# Designing a binder against ammonia monooxygenase

The target is bacterial ammonia monooxygenase, possibly a single domain of it.

Target sequence: MSAIGQKLRKTQGGIILWCPACHSGHEVKLGRNGWAWNNRDDSPTIIPSVYMSVGDWKCHCIVKDGRIEYLTDSTHDLRGKSVELPDWPFSGEPT

Starting binder: QTIPELYLKYPELFRILRDGGHIFVNATRLDSERENREIERVAFALKRFYEERGFKAHVSMIQ

Predicted structure:
Amino acid sequence: MSAIGQKLRKTQGGIILWCPACHSGHEVKLGRNGWAWNNRDDSPTIIPSVYMSVGDWKCHCIVKDGRIEYLTDSTHDLRGKSVELPDWPFSGEPT
Amino acid sequence: QTIPELYLKYPELFRILRDGGHIFVNATRLDSERENREIERVAFALKRFYEERGFKAHVSMIQ
Repeated sequence: MSAIGQKLRKTQGGIILWCPACHSGHEVKLGRNGWAWNNRDDSPTIIPSVYMSVGDWKCHCIVKDGRIEYLTDSTHDLRGKSVELPDWPFSGEPT
Repeated sequence: QTIPELYLKYPELFRILRDGGHIFVNATRLDSERENREIERVAFALKRFYEERGFKAHVSMIQ
């Protein structure tokens, strides 16, 4: 995956960011039927909210101005909190 | 069934991304929970497949 600054990585049809609550990447597709992105790498805003769910795990969050705001319908311990979007935790380009 | 066969049957719902020793199995959630259970089963089978091959693998399902 190609780097988009420190926080984002480029995917085939979108971008991926690191969620510290899920310990995984949240990939959002960009374009007409996907998410809007403010084109900032250091302070990204993604519209609309991002909903990730696997089994009973739910992460519902808003990415705004380089922060993740976790909504209270999330099941994890960061629900209702806001944190800085972390740098992508892995180095290097895909090989 | 092997992981490659299940993935080939539903390739449009899955994206496999690599960053060094990490694999991201990213799946699309649908409106049907019955379909999402099947998608989840495939995604975790792919995760196990890559873990058996020495990767750290992650699953995410986003709607």

Both the structures and the changes in binding described here were computed by a model scoring predicted interfaces, and none were measured.

## Strands 1 and 2: R15, L17 and F24

The first mutant carried two changes, R15Y and F24M. Predicted affinity fell sharply, and the parent sequence stayed as it was. In the parent, the binder's R15, on strand 1, formed a salt bridge with the target's E27. F24, on strand 2, sat among the target's M1, W18, G25, W88 and F90. The model could not place the mutant with confidence, so its new contacts are unknown. Tyrosine has no positive charge to offer E27, which may be part of the reason, but the two changes cannot be separated here.

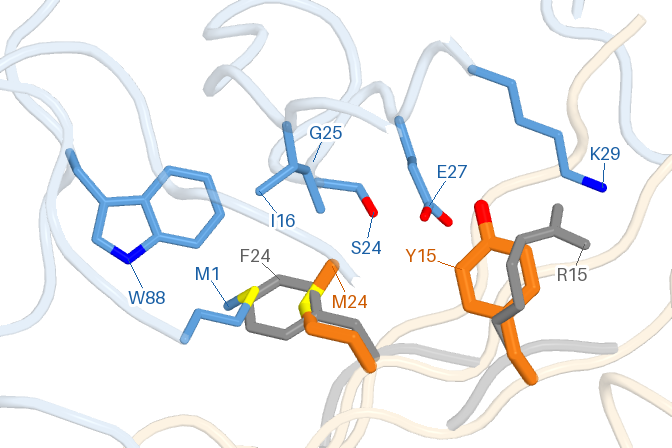
R15Y and F24M modelled onto the parent's pose, with old side chains in gray, new ones in orange and target residues including M1, I16, E27 and W88 in blue. In every panel, a dashed line is a polar contact in that particular model; a bond that most other predictions lack is treated as absent in the text.

The next mutant had one change, L17K, also on strand 1. It was predicted to be strongly deleterious, and the parent sequence was kept. L17 had rested against the target's M1 and T11, and with lysine there the model gave no reliable placement. Because this was the only change, the loss belongs to position 17. A likely reason is that lysine puts a charge where leucine had made a greasy contact with M1.

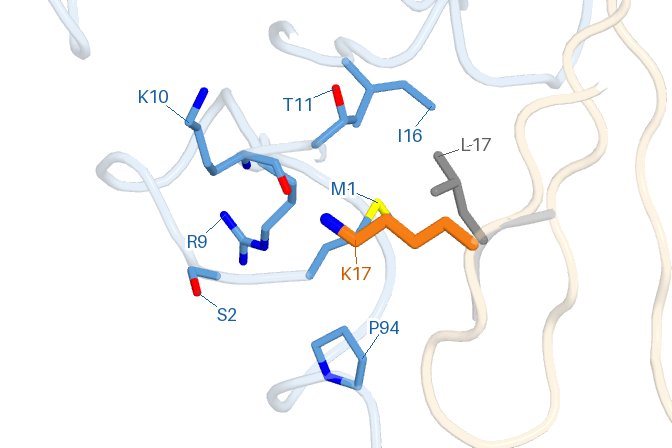
L17K modelled onto the parent's pose, near the target's M1, T11 and I16.

## Helix 2 and the ends of the strands

R18Q and E40R were made together. Predicted binding was reduced, though less drastically than in a collapse of the whole interface, and neither change was carried forward. R18 had only grazed the target's M1, and glutamine did the same. E40, on helix 2, had more to lose: its side chain hydrogen-bonded to the backbone of the target's G55 and lay against V54. Arginine made only faint contact with either residue. The binder's R29 gained a contact with Y51, which did not make up the difference. The contacts point towards E40R, but the pairing leaves that unproven.

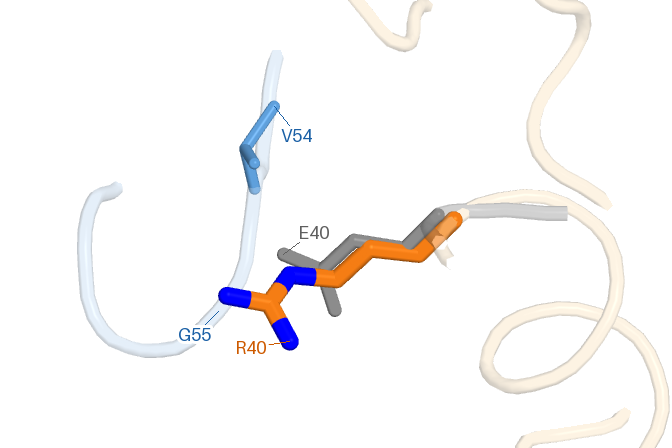
E40R on helix 2, beside the target's V54 and G55.

The mutant with L17H and Q63F was also predicted to bind worse than the parent sequence, which remained in place. The contacts alone would not have suggested this. H17 kept M1 and T11 and added a hydrogen bond to the target's E27. F63, at the end of strand 3, kept its backbone pairing with Y51 and laid its ring against that residue, while the binder's I62 also reached Y51. One possibility is that histidine, being more polar than leucine, was a poorer partner for M1, but Q63F may equally have been responsible.

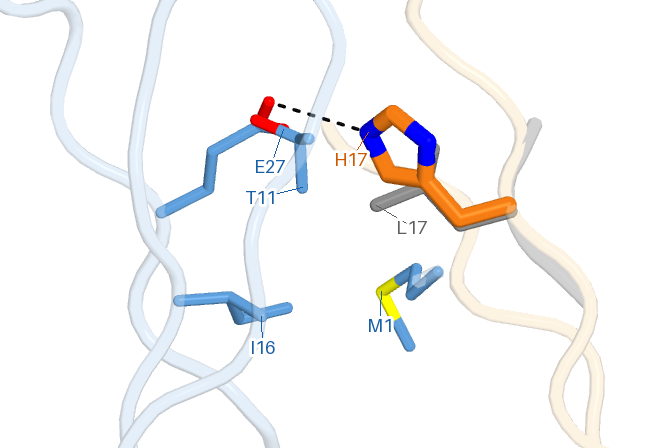
L17H on strand 1, near the target's M1, T11, I16 and E27.

## Around F24 and its neighbours

R15Y was next combined with F24V. This pair was predicted to diminish binding severely, and the parent sequence did not change. As before, the salt bridge from R15 to the target's E27 and the aromatic contacts of F24 were both at stake, and no dependable arrangement was found for the mutant. Valine is smaller than phenylalanine and has no ring, so it probably filled the space between W18, W88 and F90 less well. R15Y was present too, so the share of each change remains open.

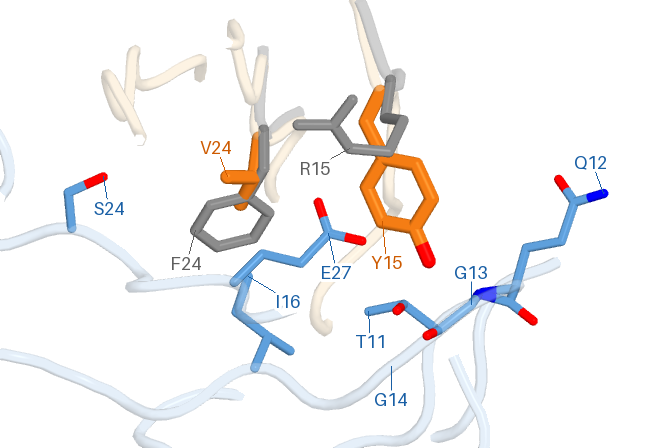
R15Y and F24V modelled onto the parent's pose, near target residues including T11, I16, S24 and E27.

D19V and M61Q came together in the following mutant. Predicted affinity dropped by a large margin, and both changes were left behind. D19, on strand 1, had touched the target's M1 and hydrogen-bonded to W88. M61, on strand 3, had lain against V54 while its backbone paired with that of S53. The model did not settle on a convincing interface for the mutant. Valine cannot make a side-chain hydrogen bond to W88, which is a plausible cost, but M61Q may have contributed as well.

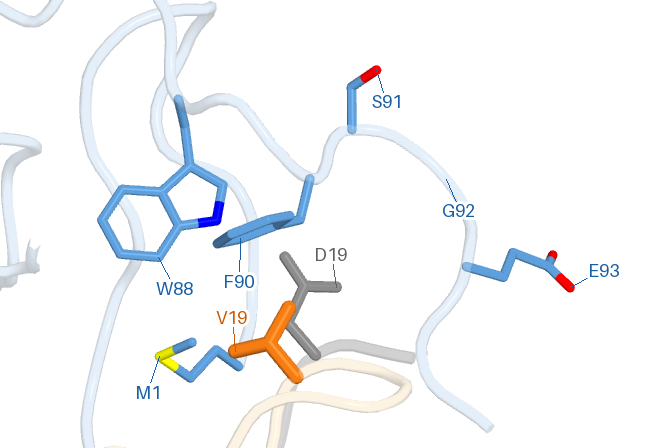
D19V on strand 1, near the target's M1, W88, F90 and E93.

The mutant with F24Y and H58D was predicted to be strongly deleterious, leaving the parent sequence in place. Tyrosine keeps the ring of F24 but adds a polar hydroxyl, in a spot bordered by the target's M1, W18, W88 and F90. H58, on strand 3, had made only light contact with W18, H23, S24 and F90, and aspartate replaced it with a small, negatively charged group. No trustworthy pose emerged. Placing new polarity beside these aromatic residues may have been unfavorable, though the result does not show which change mattered more.

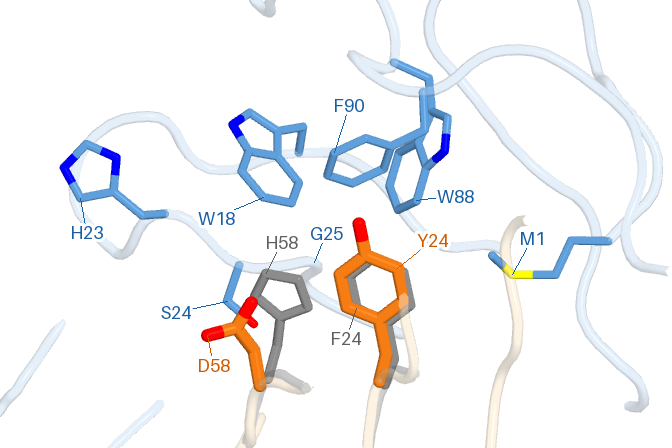
F24Y and H58D modelled onto the parent's pose, near the target's W18, H23, W88 and F90.

## The loop at R29

R29E was a single change in the loop after strand 2. Predicted binding was greatly reduced, and arginine stayed in the parent sequence. R29 had lain against the target's S53, with its side chain hydrogen-bonded to the backbone there. With glutamate, the interface could no longer be predicted confidently. Glutamate is shorter and reverses the charge, so it probably could not replace arginine's contact.

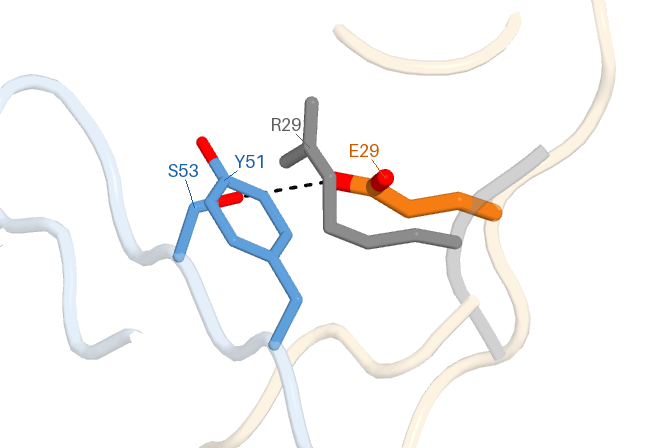
R29E in the binder's loop, near the target's Y51 and S53.

R29Q tested the same position with a neutral side chain. It too was predicted to weaken binding by a large amount, and the parent sequence was retained. Once more the model was unsure where the binder sat. Glutamine can still form hydrogen bonds, so polarity alone was evidently not enough in this sequence. Its shorter reach towards S53 may explain the loss.

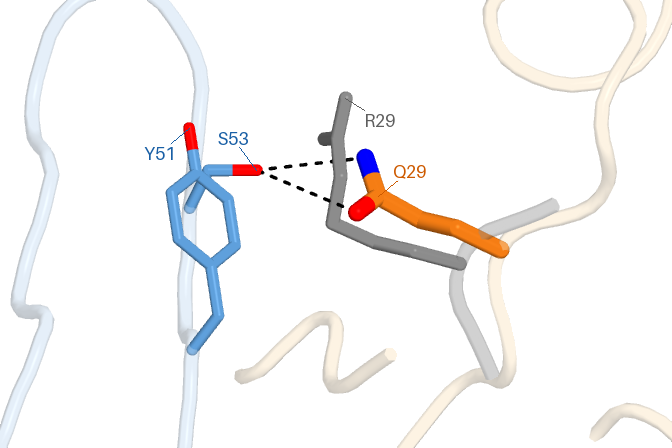
R29Q in the same loop, near the target's Y51 and S53.

## Strands 2 and 3 beside W18 and F90

H58Y was made alone, on strand 3. Predicted affinity rose, and Y58 entered the parent sequence. The histidine had only brushed against the target's W18, H23, S24 and F90. Tyrosine settled firmly against W18 and S24. Its larger aromatic ring probably suits the flat face of W18 better, and since nothing else changed, the gain can be assigned to this position.

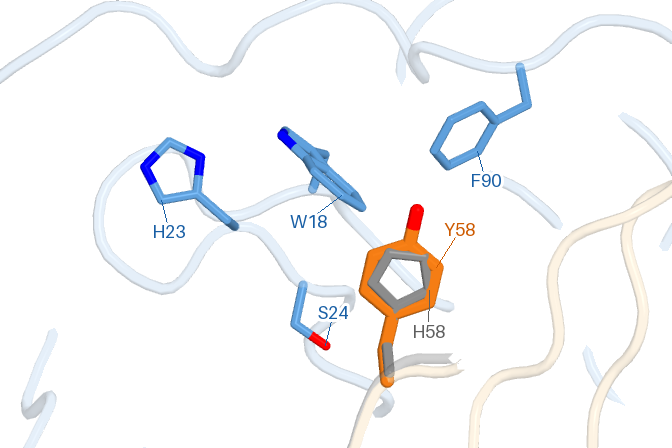
H58Y on strand 3, near the target's W18, H23, S24 and F90.

On this new parent, H22F and F24V were combined on strand 2. The mutant was predicted to bind far worse, and neither change was kept. H22 had rested on the target's F90, while F24 now touched I16 as well as M1, W18, G25, W88 and F90. The mutant had no confident placement. R15 was intact this time, so R15Y is not needed for a mutant containing F24V to fail in the model. Valine's lack of a ring is again a reasonable suspect, though H22F was also present.

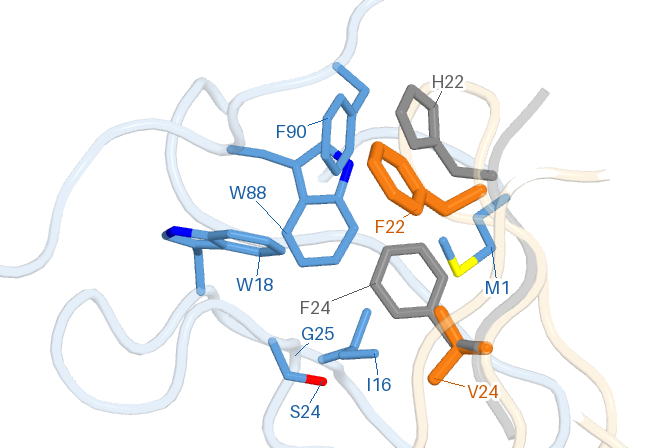
H22F and F24V modelled onto the parent's pose, near target residues including I16, W18, W88 and F90.

## The loops at T2 and E12

T2S and E12G changed two loop positions, neither of which held a steady contact with the target before or after. Together they were predicted to boost binding, and both joined the parent sequence. The differences appeared elsewhere: L17 now reached the target's E27, and Y58 added H23 and F90. In exchange, S60 lost its side-chain hydrogen bond to the backbone of G25. Glycine is more flexible than glutamate and may have let the binder settle slightly differently, but the contacts do not really explain the gain or say which change produced it.

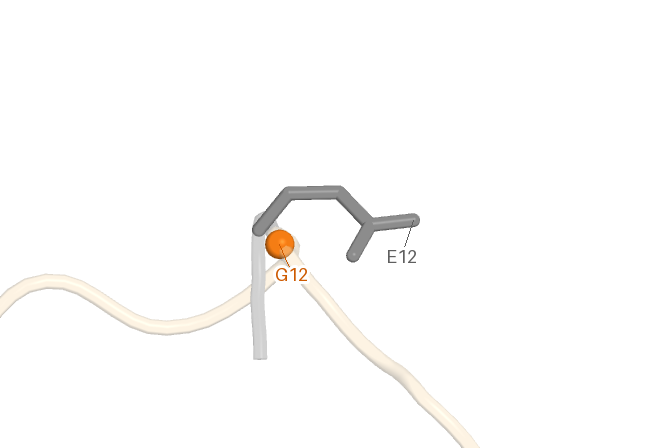
E12G in a binder loop, with no target residue close enough to be drawn.

## Strands 1 to 3, from M1 to S53

L17M and F24D were tried together. Predicted affinity fell steeply, and the parent sequence was unchanged. L17 had been touching the target's M1, T11 and E27, and F24 was still surrounded by I16, W18, W88 and F90, along with M1 and G25. No reliable interface was predicted for the mutant. Aspartate brings a negative charge into this largely greasy, aromatic setting, which is the likelier problem. The pairing leaves the effect of methionine at position 17 unknown.

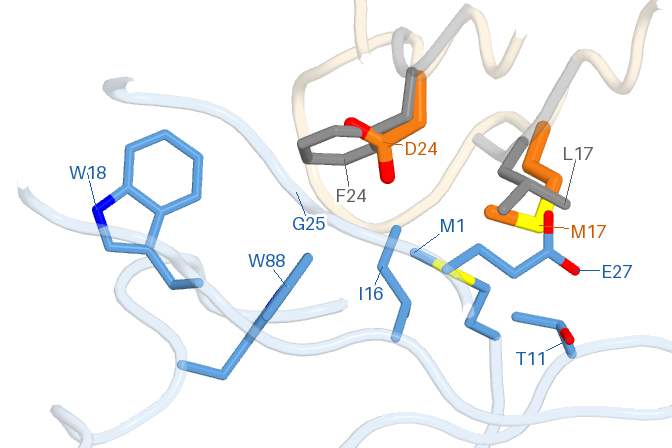
L17M and F24D modelled onto the parent's pose, near target residues including M1, I16, W18 and W88.

The mutant with L17I and M61V was predicted to be beneficial, and both changes were carried forward. I17 kept the target's M1, T11 and E27 and added I16. V61 preserved the backbone pairing with S53 and the contact with V54. The binder's R29 and I62 both gained Y51. There were losses too: F24 no longer touched M1, Y58 let go of F90, and R29 lost its hydrogen bond to the backbone of S53. The extra greasy contact between I17 and I16 may have helped, although the gain cannot be divided between the two changes.

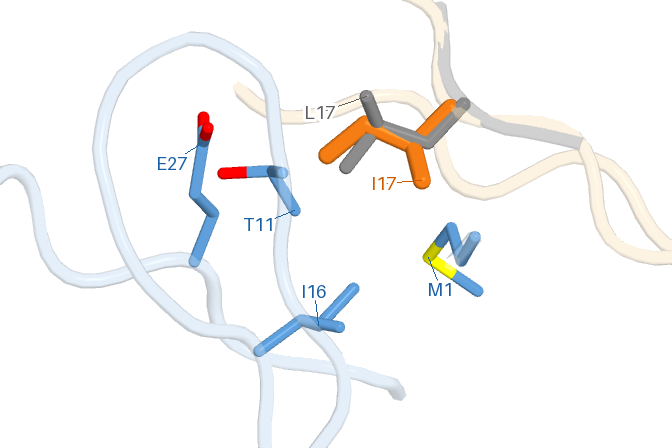
L17I on strand 1, near the target's M1, T11, I16 and E27.

## Strand 3 and the F90 side

Y58K and V61T were both on strand 3. The mutant was predicted to be strongly deleterious, and the parent sequence stood. Y58 had lain against the target's W18, H23 and S24, and V61 against V54. The model could not position the mutant with any certainty. Lysine has no aromatic ring to set against W18, which may account for much of the loss, while V61T also swapped a greasy side chain for a more polar one.

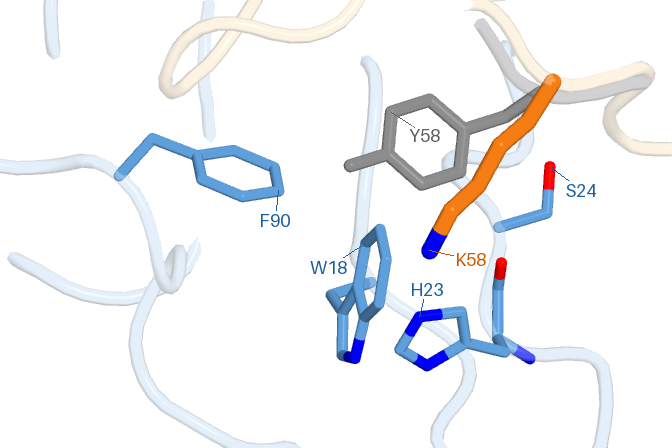
Y58K modelled onto the parent's pose, near the target's W18, H23, S24 and F90.

Y58N was then paired with I62M. Predicted binding was greatly diminished, and neither change was adopted. N58 held on to the target's S24 but lost W18 and H23. M62 kept M52 and picked up H26, while giving up W35, V50 and Y51. Hydrogen bonds from the binder's H22 and N26 disappeared as well, even as R29 gained one to S53. The smaller, non-aromatic asparagine probably left W18 poorly covered, but I62M plainly disturbed its own surroundings too.

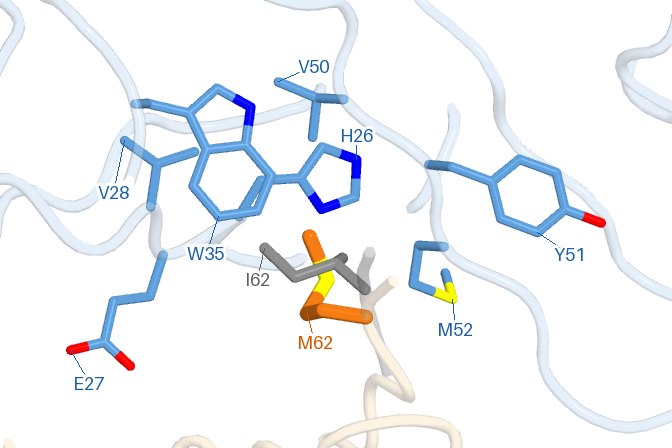
I62M on strand 3, near target residues including H26, W35, V50 and M52.

H22F and V61I gave a mutant whose predicted affinity was essentially unchanged, so the parent sequence was kept. F22 stayed against the target's F90 but lost the hydrogen bond that H22 had made to E93. I61 retained both the backbone pairing with S53 and the contact with V54. Elsewhere, Y58 regained F90, I62 reached H26 and Q63 touched Y51. These small gains may have offset the lost hydrogen bond.

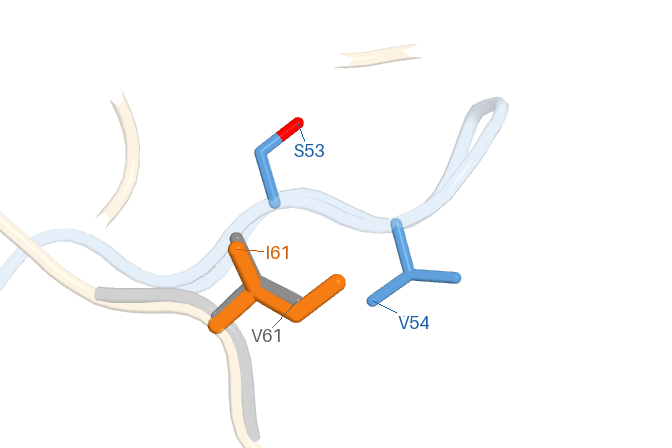
V61I on strand 3, near the target's S53 and V54.

## R29 beside Y51 and S53

R29Q was made alone on the improved parent. Here it was predicted to be neutral, in contrast to its large penalty in the starting sequence, and arginine was kept. R29 had been resting against the target's Y51 and S53, whereas glutamine only skimmed them. In this parent, arginine had already lost its hydrogen bond to the backbone of S53, so glutamine probably had less to lose.

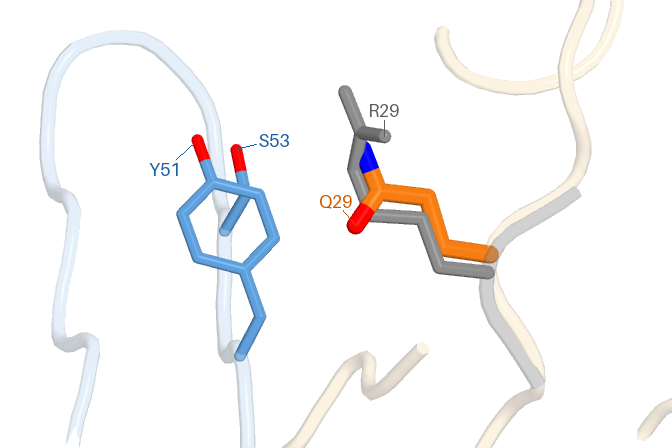
R29Q in the binder's loop, near the target's Y51 and S53.

## The resulting design

The best design was the parent sequence that carried T2S, E12G, L17I, H58Y and M61V. Its predicted affinity was far higher than that of the starting binder, and the model was confident in its interface.

Best design: QSIPELYLKYPGLFRIIRDGGHIFVNATRLDSERENREIERVAFALKRFYEERGFKAYVSVIQ

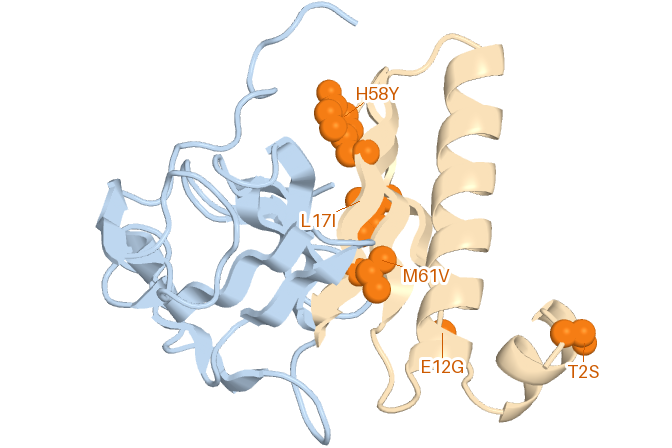
The whole final complex, with the target in pale blue, the binder in pale orange and the side chains that differ from the start as orange spheres.

## What this target wants from a binder

The predictions favor a greasy, aromatic center. Position 24 should stay phenylalanine, set among the target's I16, W18, W88 and F90. Methionine, valine, tyrosine and aspartate all accompanied large predicted losses, though always alongside a second change. Position 58 favors tyrosine against W18. Its gain over histidine was isolated, while aspartate, lysine and asparagine appeared only in much weaker pairs.

Position 17 calls for a compact greasy side chain facing M1, T11 and I16. Lysine was clearly unfavorable by itself. Isoleucine came with a gain, but M61V shared it. On strand 3, valine or isoleucine at position 61 fits beside V54, while glutamine and threonine occurred only in failing pairs. Isoleucine at 62 covers W35, V50, Y51 and M52, and methionine there is best treated with caution.

Around this center, charge and polarity have specific jobs. R15 forms a salt bridge with E27, D19 hydrogen-bonds to W88, and E40 hydrogen-bonds to the backbone of G55. Replacing any of them coincided with a predicted loss, never in isolation. Position 22 seems more forgiving, since phenylalanine was tolerated in one pair.

R29 teaches that context matters: glutamine was costly in the starting sequence and neutral in the improved one. Arginine remains the safer choice, and glutamate is best avoided. The gain from T2S and E12G is a reminder that positions without steady target contacts can still matter, even when the contacts do not show why.